Interviewer: The starting design is a nanobody against a DUF6922 domain-containing protein from Bacteroidota.

Target: MFWDQRYNEMDWVSGYRSIIARVIERGNADDWQEMLRFYGQSKIINALLHEIKYLPDFAIEDACNYFNLRKEDLLCYTRKQSRREHWI

Starting nanobody: QVQLQESGGGLVQAGGSLRLSCAASGSTFLISHMGWYRQAPGKEREQVAGIFVDGLTNYADSVKGRFTISRDNDTVYLQMNSLKPEDTAVYYCAARLFIPGGGGRSYDYWGQGTQVTVSS

Backbone model:
């Protein structure tokens, strides 16, 4: 499990946006539990709302389901809708 | 498999207080919502209180101001104050499991129930 990579603890602090996105997209339940333990709910929610620029549609649904969020409040979702409306 | 273990039920006089606890245990689970339901003899089971991971709570009108739900990870609590005989029921803990990658699918688990009896 990539949570056991203690040597990379500094990357976990500075690279949290990428790690959170990767866990939400590809993580199993153990990965989700470790993400929640390490970062805490508030930091993860803030990253989803304001910082994470891309998640695939299924991962958006999962994040919103677990954290009780509306997808229209997520940066990655509103960026997708804005780009589609611009092109069409 | 997830197990829900309730505790804290019992007999109390009207006006008294009880605190229910429910701990979820098992392997490899995430819980998105926890709550308390109750069922009095001859009545349908009703929601008492619920709490999401973000701390958002809801309450049945009949318990607002008297009951407080709280959550610490996978343990949920129900502080019951100013108890009335009408609160007499079996109280059930419930948890909604989140499935990563499930696209919104979840499973609901129920505890065995704990009896709360409020005497006049």
């Amino acid at each position: 499990m990539f949570w056991d990579q203690r040597y990379n603890e500094m990357d976990w602090v500075s690279g949290y946006r990428s790690i959170i996105a990767r866990v939400i997209e590809r993580g199993n339940a153990d990965d989700w539990q470790e993400m929640l333990r390490f970062y805490g709910q508030s930091k993860i929610i803030n990253a989803l709302l304001h910082e994470i620029k891309y998640l695939p549609d299924f991962a958006i649904e999962d994040a919103c389901n677990y954290f009780n969020l509306r997808k229209e409040d997520l940066l990655c979702y509103t960026r997708k809708q804005s780009r589609r409306e611009h092109w069409i | 498999q997830v197990q829900l273990q309730e505790s804290g039920g019992g007999l109390v006089q009207a006006g008294g207080s009880l605190r229910l606890s429910c701990a979820a245990s098992g392997s490899t689970f995430l819980i998105s919502h926890m709550g308390w339901y109750r069922q009095a003899p001859g009545k349908e089971r009703e929601q008492v209180a619920g709490i999401f991971v973000d701390g958002l709570t809801n309450y049945a009108d009949s318990v607002k101001g008297r009951f407080t739900i709280s959550r610490d990870n996978d343990t949920v609590y129900l502080q019951m104050n100013s108890l009335k005989p009408e609160d007499t029921a079996v109280y059930y803990c419930a948890a909604r499991l989140f499935i990563p990658g499930g696209g919104g699918r979840s499973y609901d688990y129920w505890g065995q129930g704990t009896q709360v009896t409020v005497s006049s």

Numbering each chain sequentially, how does it sit?

Designer: On a mostly helical patch. In CDR1, L30 lies against target A29, W32, Q33 and Y66. CDR2 reaches target Q41, Y66 and N68, while CDR3 covers target N28, A29, W32, D62 and Y66. All structures and binding changes here are computed, not observed.

Interviewer: What happens with L30K and F98V together?

Designer: Both original residues rest on target W32 and Y66. Predicted binding is sharply reduced, with no reliable pose. Adding charge and removing a ring probably both suit this aromatic surface poorly, but their effects can't be separated.

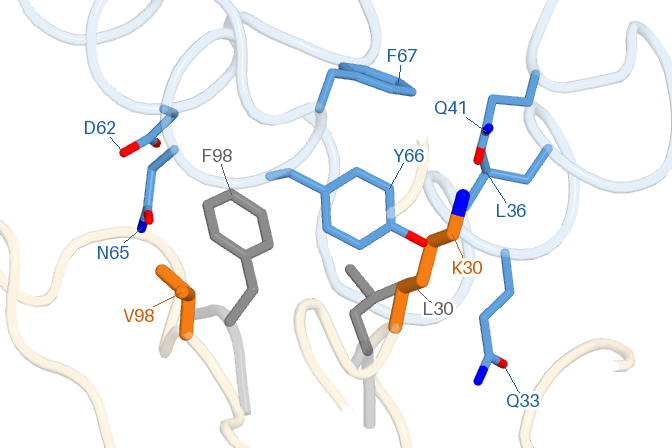
L30K and F98V overlaid on the earlier pose near target D62 and Y66, with old side chains gray, new ones orange and target residues blue. Only one of the repeated predictions is pictured each time, with dashes for its possible hydrogen bonds; the text goes by what most predictions agree on, which may be fewer bonds.

Interviewer: And F52V?

Designer: F52, in CDR2, leans on target N68. The mutant is expected to be a weaker binder, and its placement is uncertain. Valine may be too short to replace the ring.

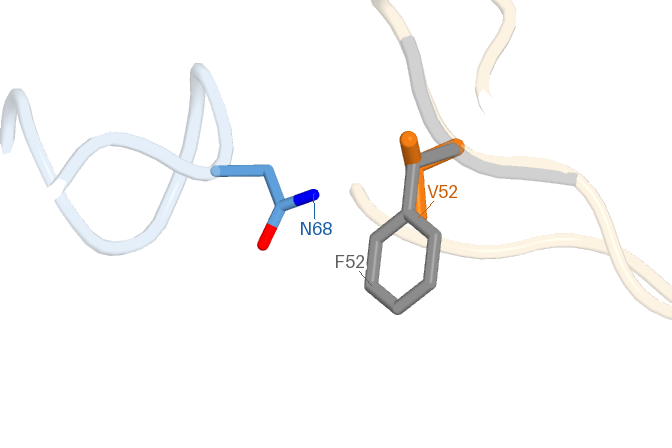
F52V overlaid on the earlier pose, beside target N68.

Interviewer: What about P100K with G104D, in CDR3?

Designer: P100 sits against target N28, A29 and W32, while G104 grazes target D62 and N65. Predicted affinity decreases greatly, and no convincing pose emerges. Losing proline's ring could be responsible, as could putting an acid near target D62.

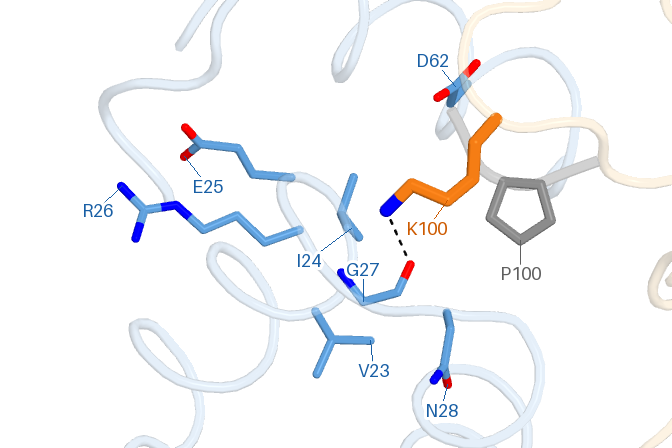
P100K near target R26, G27 and N28.

Interviewer: How does F29L fare?

Designer: F29 hydrogen-bonds through its backbone to target Q33. Predicted binding is improved, making this the running best. Leucine keeps the same bond, so the contacts don't explain the gain.

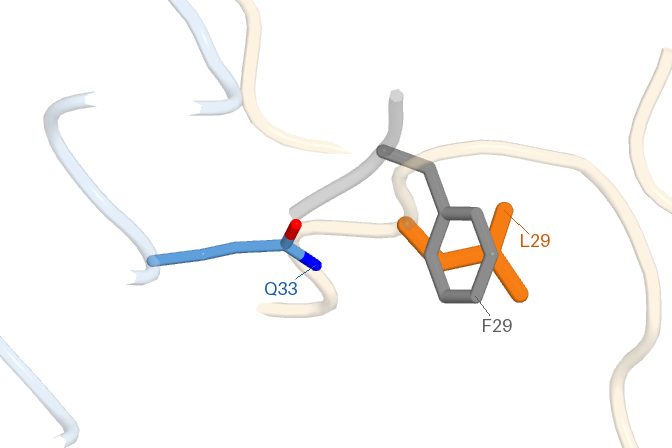
F29L beside target Q33.

Interviewer: And adding L30D and S106M?

Designer: L30 covers target A29, W32, Q33 and Y66, whereas S106 has no consistent contact. The predicted effect is strongly negative, and the pose becomes unreliable. Burying an acid on that largely nonpolar patch is the likelier cause, though methionine may contribute.

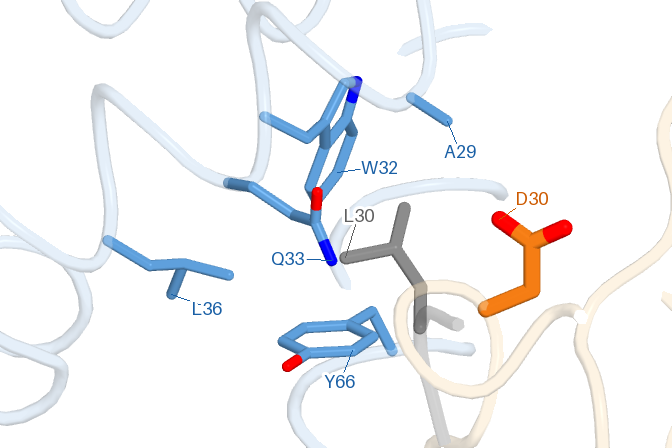
L30D overlaid on the earlier pose, near target W32 and Y66.

Interviewer: What does G103P do?

Designer: G103 makes a backbone hydrogen bond to target D62. Predicted affinity decreases. Proline makes no lasting contact, and binder P100 loses touch with target N28. Proline lacks a backbone NH and restricts the loop's shape, which could explain both losses.

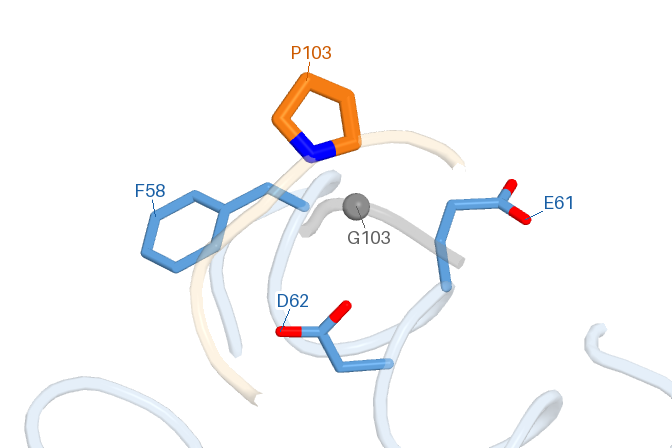
G103P near target F58, E61 and D62.

Interviewer: What of L29A with G101N?

Designer: The backbones of L29 and G101 bond to target Q33 and D62, respectively. Predicted binding is reduced. The alanine touches target Q33, and its backbone bonds to target Y66 instead. The asparagine keeps the D62 bond and adds one to target G27's backbone. However, binder T28 loses its hold on target A29 and D30, so a shift in CDR1 may outweigh the new bond.

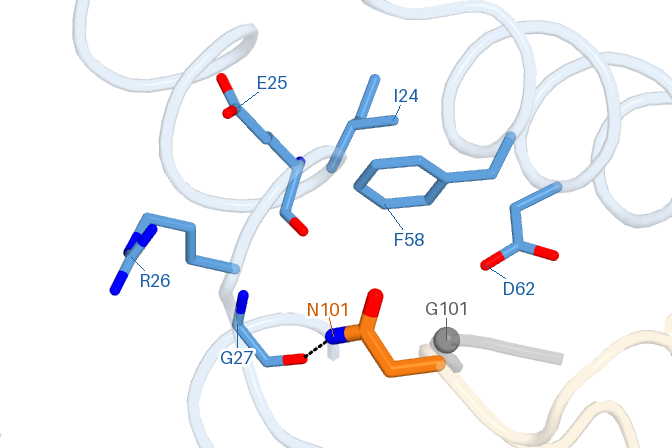
G101N near target R26, G27 and D62.

Interviewer: And D54N, in CDR2?

Designer: D54 only brushes target Q41 and I45. Predicted affinity increases greatly, and this becomes the running best. Asparagine settles against target N68 and hydrogen-bonds to its backbone. The amide can donate a hydrogen bond where aspartate cannot, and is easier to bury, which plausibly explains the gain.

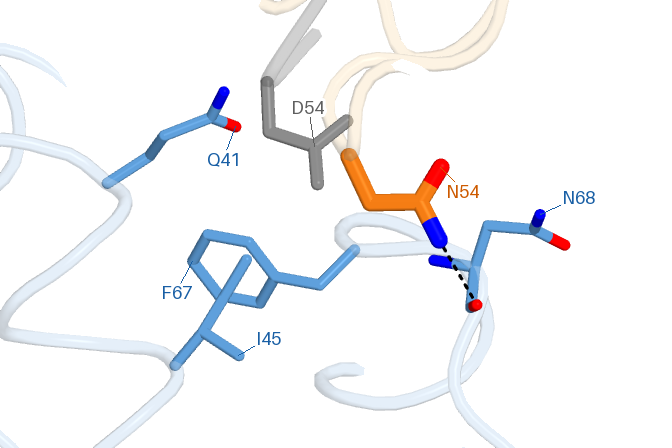
D54N among target Q41, I45, F67 and N68.

Interviewer: How about L56V with G101K?

Designer: L56 skims target N68, and G101 has its backbone bond to target D62. This mutant is expected to be a stronger binder and takes over as the running best. Valine remains peripheral. Lysine keeps the D62 bond, lies against target R26 and bonds to its backbone. Binder N54 gains another bond to target N68, although binder G103 and G104 lose backbone bonds to target D62, and G104 also to N65. The new contacts presumably outweigh those losses, but neither substitution can be credited alone.

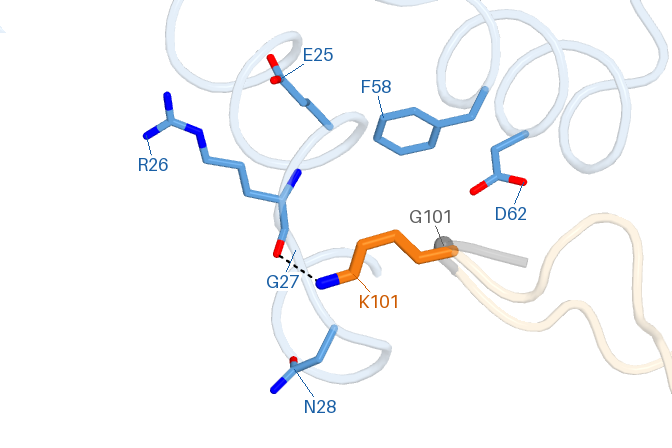
G101K near target E25, R26 and D62.

Interviewer: What comes of T28P?

Designer: T28 touches target A29 and D30, hydrogen-bonding to the latter. Predicted binding is essentially unchanged, so threonine stays. Proline rests on target A29 and Q33, perhaps making up for the lost bond.

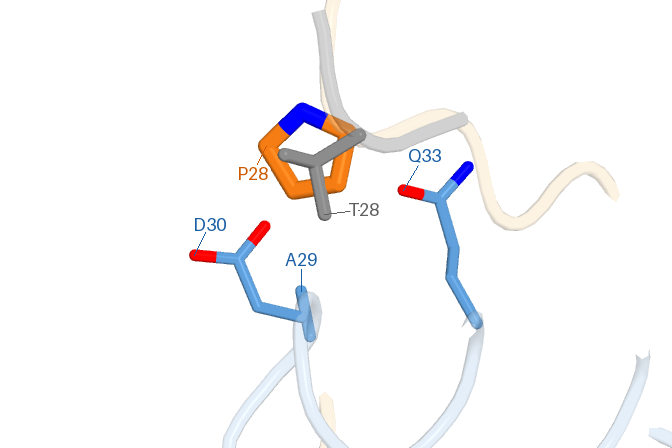
T28P beside target A29, D30 and Q33.

Interviewer: And V56P with P100E?

Designer: V56 is at the fringe of target N68, and P100 lies on target N28, A29 and W32. The predicted effect is heavily negative, with no trustworthy pose. As with lysine earlier, a flexible, charged residue may be a poor replacement for P100, though the new proline could also distort CDR2.

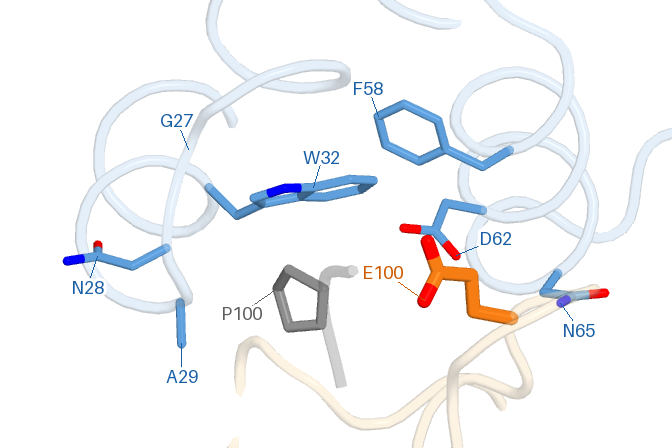
P100E overlaid on the earlier pose, near target N28, W32 and D62.

Interviewer: What about T28I with L30F?

Designer: T28 bonds to target D30, and L30 now contacts target A29, W32 and Y66. A much weaker binder is expected, and its position is unresolved. Since T28P gave up that bond harmlessly, crowding by phenylalanine seems the likelier cause.

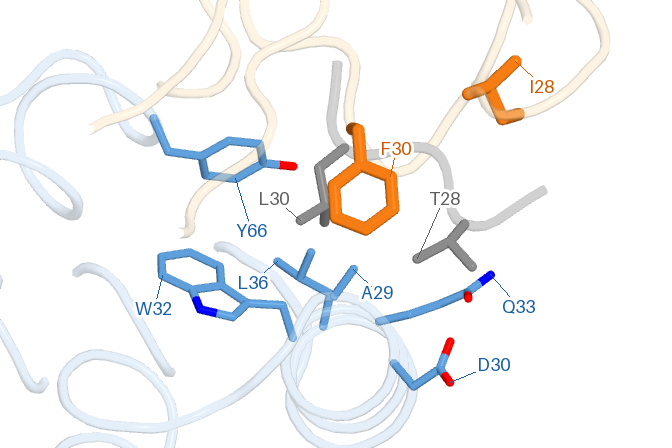
T28I and L30F near target D30, W32 and Y66.

Interviewer: And L30D paired with I31V?

Designer: L30 occupies that same patch, and I31 just reaches target Y66. Predicted affinity decreases steeply, without a dependable pose. Both mutants containing L30D fare similarly, which points to the aspartate, though it never appears alone.

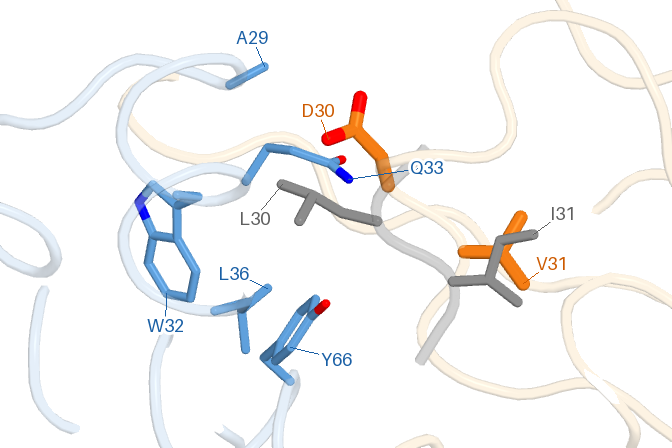
L30D and I31V near target W32, L36 and Y66.

Interviewer: How does F98Y turn out?

Designer: F98 nestles among target W32, D62, N65 and Y66. Predicted binding is greatly reduced. Tyrosine gains a hydrogen bond to target D62 but loses contact with N65. Binder K101 touches target N28 and gives up its bonds to target R26 and D62. The added hydroxyl may compete for D62 and displace the loop.

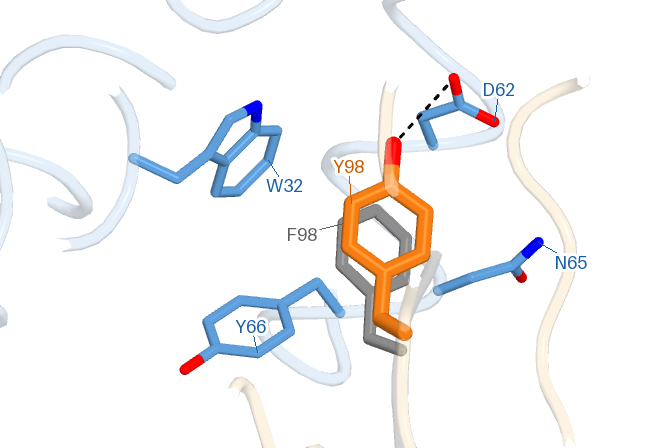
F98Y among target W32, D62, N65 and Y66.

Interviewer: What happens with I31M and V53D?

Designer: I31 lightly contacts target Y66. V53 lies on target Y66 and F67, its backbone bonded to target Q41. The predicted effect is large and negative, leaving the pose in doubt. An acid against two aromatic rings is probably costly, but methionine's share is unknown.

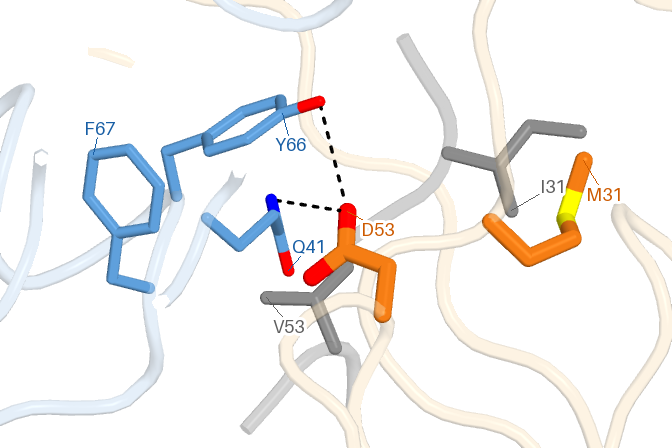
I31M and V53D near target Q41, Y66 and F67.

Interviewer: And L30I with V56L?

Designer: L30 contacts target A29, W32 and Y66, while V56 grazes target N68. This is expected to be a far weaker binder. Both replacements keep those contacts, but binder N54 loses its packing and one hydrogen bond with target N68. Leucine at 56 may disturb N54, or isoleucine's branching may fit poorly at 30. The contacts don't settle which.

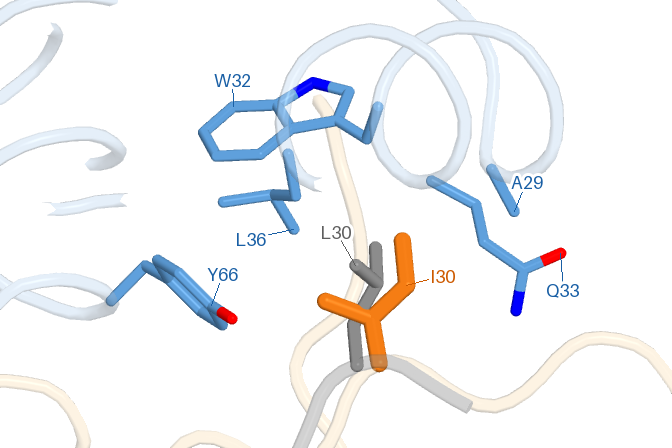
L30I near target A29, W32 and Y66.

Interviewer: Which design is best overall?

Designer: The one carrying F29L, D54N, L56V and G101K. Its predicted binding is greatly improved over the start, and its interface is modelled with confidence.

Final nanobody: QVQLQESGGGLVQAGGSLRLSCAASGSTLLISHMGWYRQAPGKEREQVAGIFVNGVTNYADSVKGRFTISRDNDTVYLQMNSLKPEDTAVYYCAARLFIPKGGGRSYDYWGQGTQVTVSS

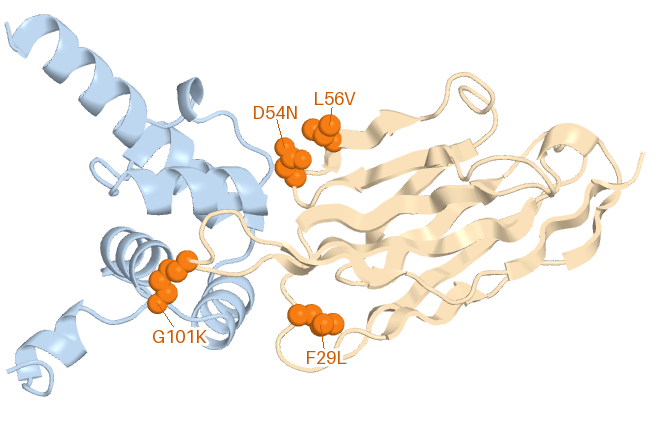
The final complex, with the target pale blue, the binder pale orange and side chains that differ from the start as orange spheres.

Interviewer: So what does this target want from a binder?

Designer: The predictions favor closely fitting nonpolar side chains around target W32 and Y66: leucine at binder position 30, valine at 53, phenylalanine at 98 and proline at 100. The evidence for 30, 53 and 100 comes only from paired substitutions.

At target N68, they favor phenylalanine at binder position 52 and a neutral, hydrogen-bonding asparagine at 54. Leucine is preferred to phenylalanine at 29, and valine at 56 is favored together with lysine at 101, which reaches target R26 while its backbone holds D62. Position 28 accepts threonine or proline.

They argue against charges on the nonpolar patch, shrinking F52, adding a hydroxyl to F98 and placing proline at 103. A new hydrogen bond is not enough when neighboring contacts are lost.